# Residue replacements in a minibinder against a Psychrobacter HNH protein

The target is an HNH domain-containing protein from Psychrobacter.

Target sequence: MAKVTPSMAKNQIKRSLLQIVDSHPNKTQKQQIWCYFDNCCAYCDVAIDPNSRQGHLDHLLAVQDGGSNNIYNFVLACHICNGDEKRETPWREFLINKCKNLSDSIYMERVAKIETWQKHSIMSQVDAEVLARMETIIDKAKANFDQSVEQMRILRDSITTN

Starting binder sequence: MTYFEAFLMDLEFADLPEESKEEIRELMEELKEAGGSQRDYREAHRELIRLYASGGKQVEDAIEVIRRLIRREESQ

All structures and effects on binding described here are computed, and none has been tested experimentally.

## 1. H45Y

Binder His45, in helix 3, rests against target Tyr36. What is the predicted impact of H45Y on binding strength?

Result: Predicted binding strength decreases. The variant has no reliably modeled pose, but the larger ring may fit poorly beside target Tyr36.

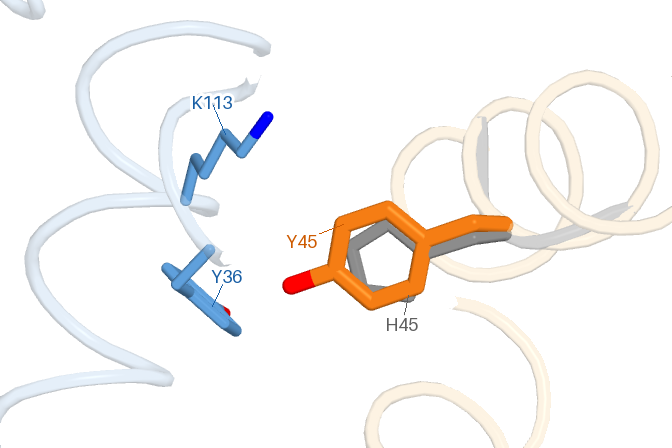
H45Y overlaid on the parent pose, with the old side chain gray, the new one orange, and target Tyr36 and Lys113 blue. Dashes in these pictures mark polar contacts in a single prediction; a bond that most other predictions lack is treated as absent in the text.

## 2. D10M

Binder Asp10, in helix 1, hydrogen-bonds to target Tyr36 and His120 and touches Thr116. Does D10M improve or worsen modeled binding?

Result: It worsens modeled binding, leaving the binder's placement uncertain. Methionine probably cannot replace the carboxylate's hydrogen bonds.

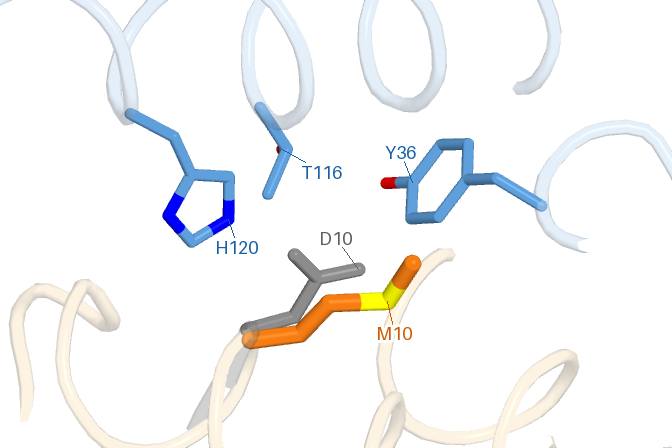
D10M on the parent pose, with target Tyr36, Thr116 and His120.

## 3. F13I+E74R

Binder Phe13, in helix 1, contacts target Lys119, His120 and Met123, while binder Glu74, in helix 4, makes no lasting target contact. Is F13I+E74R predicted to be the better binder?

Result: Yes, it is predicted better and becomes the parent sequence. Binder Ile13 keeps target Lys119 and His120 but loses Met123, and binder Met1 now reaches target Gln32. Binder Arg74 finds no consistent partner on the target. A compact, branched side chain may suit position 13, though neither replacement can be credited alone.

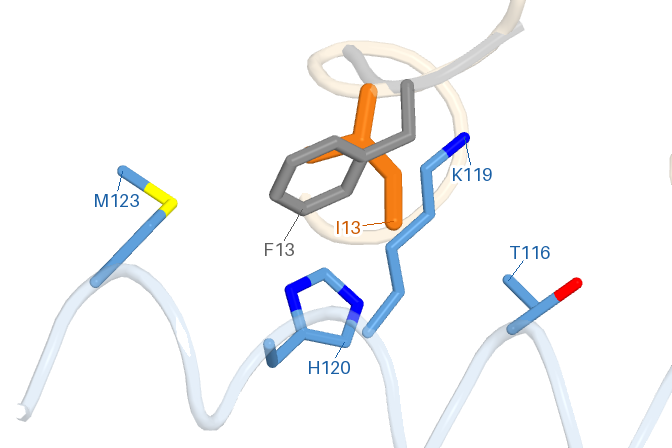
F13I with target Thr116, Lys119, His120 and Met123.

## 4. R50Y+Y52A

In binder helix 3, Arg50 touches target Glu109 and Tyr52 touches target Ala112. Imagine a variant differing from the parent sequence only by R50Y+Y52A. How would its predicted affinity compare?

Result: Predicted affinity is far lower, and no dependable pose emerges. Losing a positive charge near target Glu109, losing the ring at binder position 52, or both could be responsible.

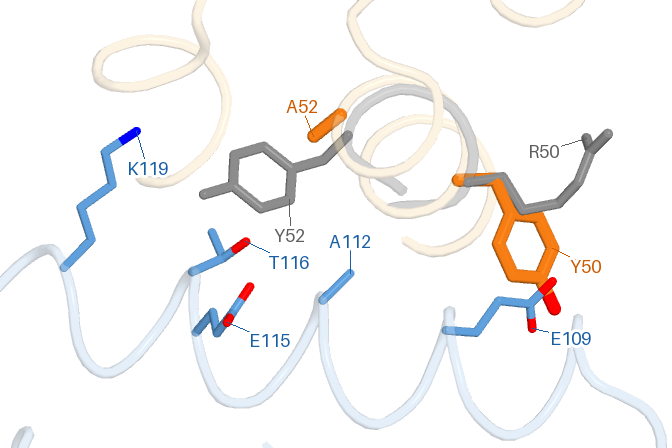
R50Y+Y52A on the parent pose, with target Glu109, Ala112, Glu115 and Thr116.

## 5. M1F+D10M

Binder Met1, in the N-terminal loop, lies against target Gln32 and Tyr36. Binder Asp10 hydrogen-bonds to target Tyr36 and His120. How would M1F+D10M change modeled engagement?

Result: It greatly weakens modeled engagement, with no well-defined complex. D10M is unfavorable alone, so its lost hydrogen bonds probably contribute; the role of M1F is unresolved.

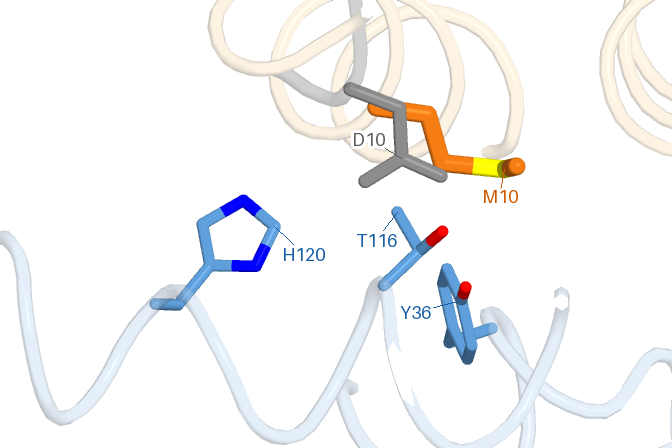
D10M with target Tyr36, Thr116 and His120.

## 6. Y3E

Binder Tyr3, in helix 1, touches target Cys35 and Asp38 and hydrogen-bonds to the target's Lys113 and Tyr36 backbone. Could you tell me whether Y3E improves predicted affinity?

Result: No, predicted affinity drops sharply, and the pose is uncertain. Glutamate likely repels Asp38 in the target loop, and it cannot donate a hydrogen bond as tyrosine can.

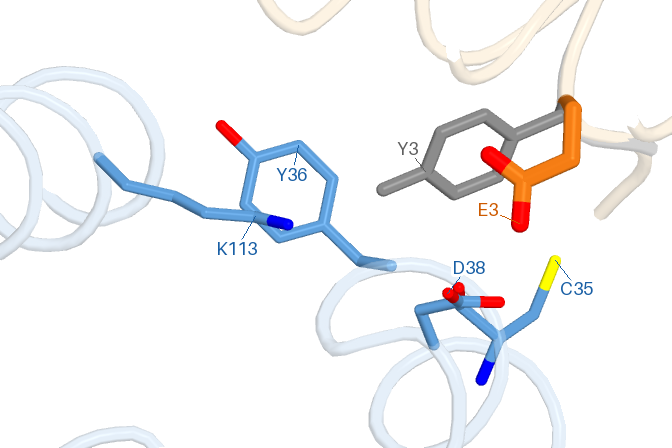
Y3E on the parent pose, with target Cys35, Tyr36, Asp38 and Lys113.

## 7. D10A

Binder Asp10 links target Tyr36 and His120 through hydrogen bonds. What does D10A do to computed binding strength?

Result: Computed binding strength decreases greatly, without a trustworthy pose. Small alanine fares poorly, as long methionine does, which suggests that missing polar contacts are the problem.

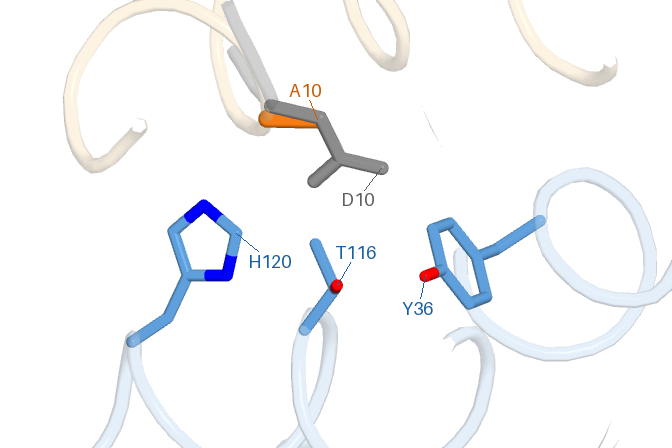
D10A with target Tyr36, Thr116 and His120.

## 8. I13M+R50M

Binder Ile13 sits against target Lys119 and His120, and binder Arg50 against target Glu109. Does I13M+R50M improve or worsen predicted binding?

Result: It worsens predicted binding substantially. Binder Met13 touches target His120 and Met123, while binder Met50 and Arg46 meet target Glu109. Binder Ile49 loses target Glu109 and Thr116, and binder Ala53 loses target Met108. Helix 3 may sit less snugly, though either replacement could cause this.

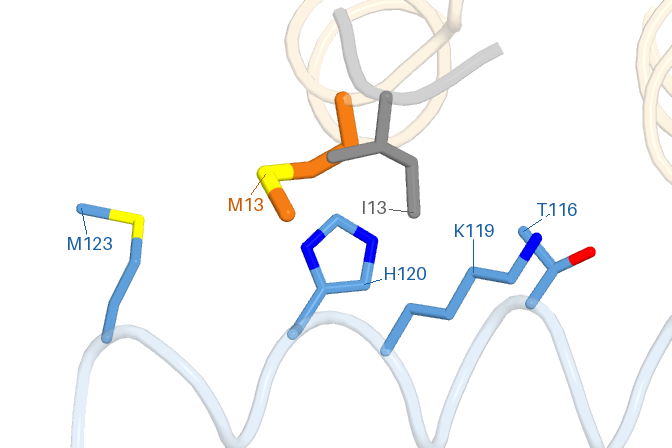
I13M with target Thr116, Lys119, His120 and Met123.

## 9. D10T+I49A

Binder Asp10 hydrogen-bonds to target Tyr36 and His120. Binder Ile49, in helix 3, nestles among target Glu109, Ala112, Lys113 and Thr116. Is D10T+I49A predicted to bind better?

Result: No, it is predicted far worse and cannot be placed reliably. Threonine may fail to reproduce aspartate's hydrogen bonds, and alanine may leave a gap against the target helix. Their effects cannot be separated.

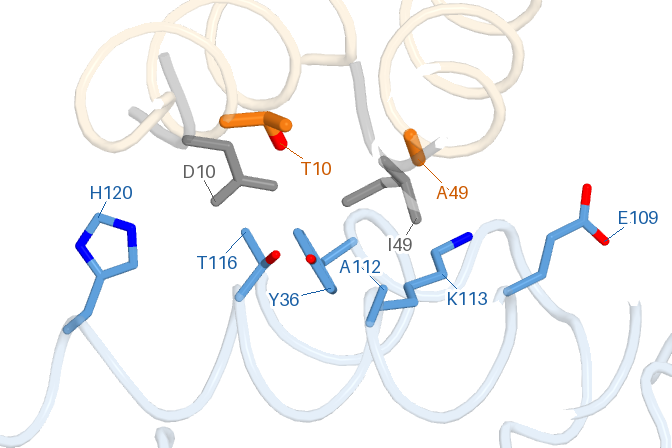
D10T+I49A with target Tyr36, Glu109, Ala112, Lys113, Thr116 and His120.

## 10. M1Y

Binder Met1 contacts target Gln32 and Tyr36. With only M1Y changed, how would expected affinity compare with that of the parent sequence?

Result: Expected affinity is higher, and M1Y is carried forward. Binder Tyr1 lies against target Gln32 and Cys35, where its flat ring may cover the helix surface better than flexible methionine.

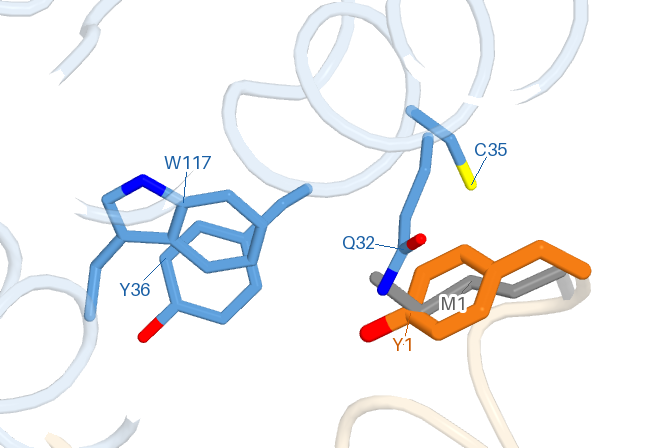
M1Y with target Gln32, Cys35, Tyr36 and Trp117.

## 11. A53I

Binder Ala53, in helix 3, touches target Met108 and Glu109. How would A53I change predicted engagement?

Result: Predicted engagement is about unchanged, so the parent sequence keeps alanine. Binder Ile53 adds target Ala112. Binder Tyr52 trades target Thr116 for Ala112 and a hydrogen bond to Glu115, while binder Arg50 stops packing against target Glu109. These gains and losses may cancel.

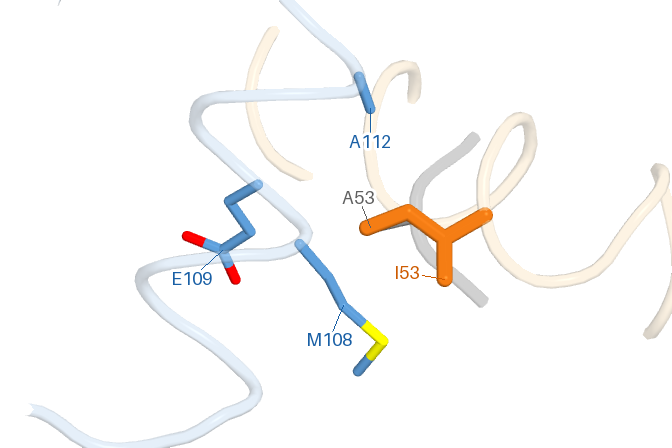
A53I with target Met108, Glu109 and Ala112.

## 12. Y3K

Binder Tyr3 now hydrogen-bonds to the target's Cys35 and Tyr36 backbone and to Lys113, and also touches target Asp38. Would Y3K improve computed affinity?

Result: Yes, computed affinity improves, and Y3K joins the parent sequence. Binder Lys3 keeps the backbone hydrogen bonds and forms a salt bridge with target Asp38. This pairing apparently outweighs the nearby positive charge of target Lys113 and the loss of binder Arg42's salt bridge to the same aspartate.

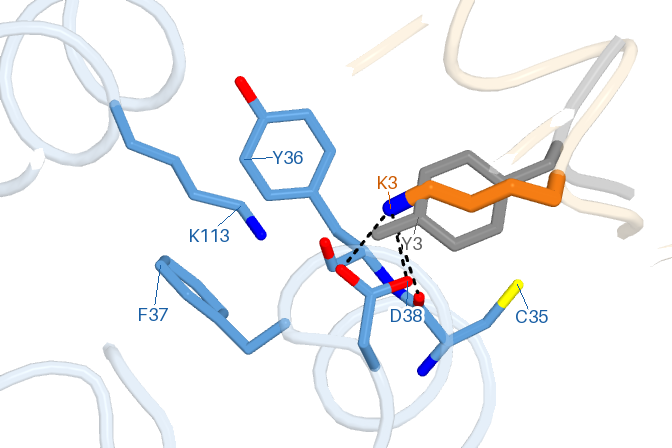
Y3K with target Cys35, Tyr36, Phe37, Asp38 and Lys113.

## 13. D10A+R50P

Binder Asp10 hydrogen-bonds to target Tyr36 and His120, and binder Arg50 forms a salt bridge with target Glu109. What is the impact of D10A+R50P on modeled binding strength?

Result: Modeled binding strength falls steeply, with no convincing pose. D10A alone could explain this, although proline also removes a charge and may distort helix 3.

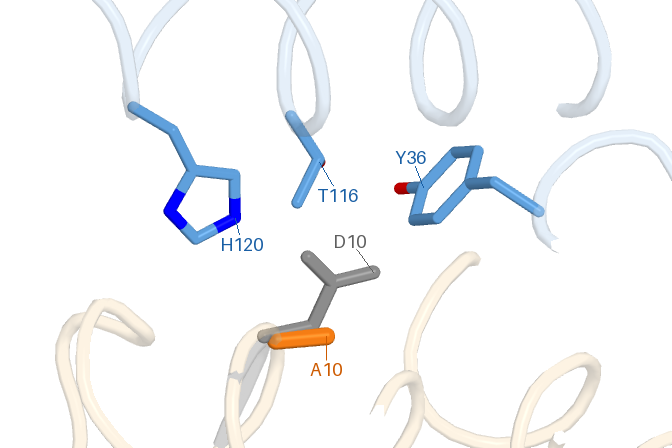
D10A on the parent pose, with target Tyr36, Thr116 and His120.

## 14. K3F

Binder Lys3 pairs with target Asp38 and hydrogen-bonds to the neighboring target backbone. Does K3F improve or worsen expected binding?

Result: It worsens expected binding. Binder Phe3 touches target Cys35 and Asp38 without those polar bonds. Binder Ala6, Met9 and Ile13 gain contacts with target Tyr36, Tyr72 and Thr116, respectively, which apparently do not compensate.

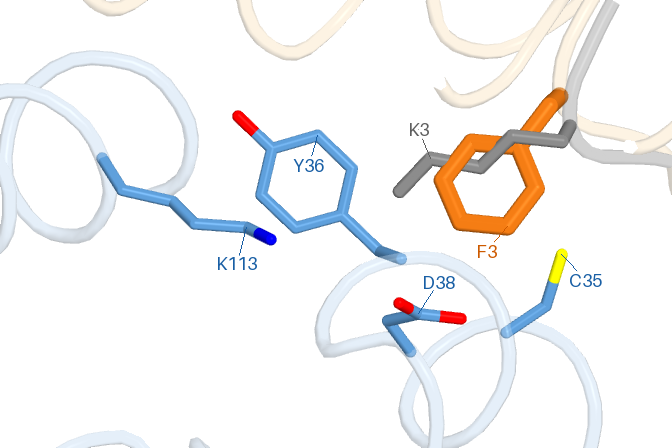
K3F with target Cys35, Tyr36, Asp38 and Lys113.

## 15. D10N

Binder Asp10 presents its carboxylate to target Tyr36 and His120. Is D10N predicted to be the better binder?

Result: No, it is predicted far worse, with an unresolved pose. Asparagine is nearly the same size, so the site probably needs the negative charge or both acceptor oxygens.

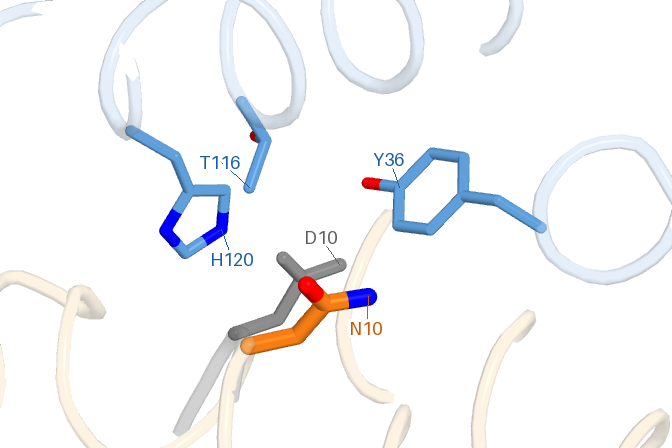
D10N on the parent pose, with target Tyr36, Thr116 and His120.

## 16. Y52I

Binder Tyr52 leans on target Thr116. How would the predicted affinity of a Y52I variant compare?

Result: Predicted affinity is comparable, and the parent sequence stays. Binder Ile52 only grazes target Thr116, which gains contact with binder Ile13 and loses it with binder Ile49. The ring at position 52 seems dispensable.

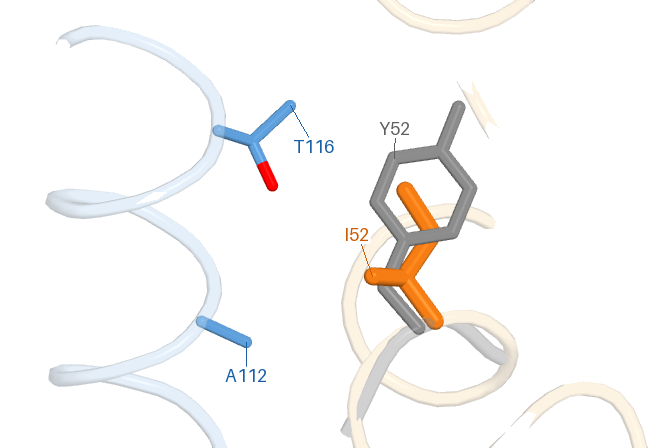
Y52I with target Ala112 and Thr116.

## What does this target want from a binder?

The highest-ranked variant is M1Y+Y3K+F13I+E74R, predicted to bind far better than the starting design.

Final sequence: YTKFEAFLMDLEIADLPEESKEEIRELMEELKEAGGSQRDYREAHRELIRLYASGGKQVEDAIEVIRRLIRRERSQ

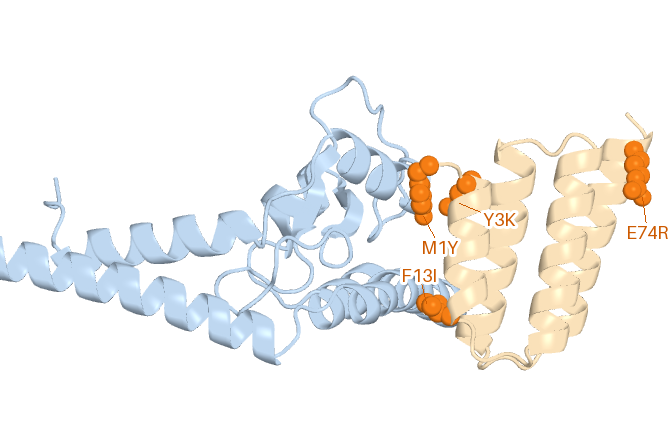
The final complex, with the target pale blue, the binder pale orange and side chains that differ from the start as orange spheres.

The predictions most clearly favor aspartate at binder position 10, hydrogen-bonded to target Tyr36 and His120. They favor lysine at position 3, facing target Asp38 and the adjacent backbone, and tyrosine at position 1, against target Gln32 and Cys35. Isoleucine appears to suit position 13, though it is tested only alongside other replacements.

On binder helix 3, the models favor His45 over tyrosine beside target Tyr36. Paired replacements suggest, less firmly, keeping the binder's hydrophobic Ile49 against the target helix and its positive Arg50 near target Glu109. Positions 52 and 53 each accept isoleucine without predicted gain.

The predictions argue against replacing binder Asp10, even with asparagine, and against an acidic or purely hydrophobic side chain at position 3.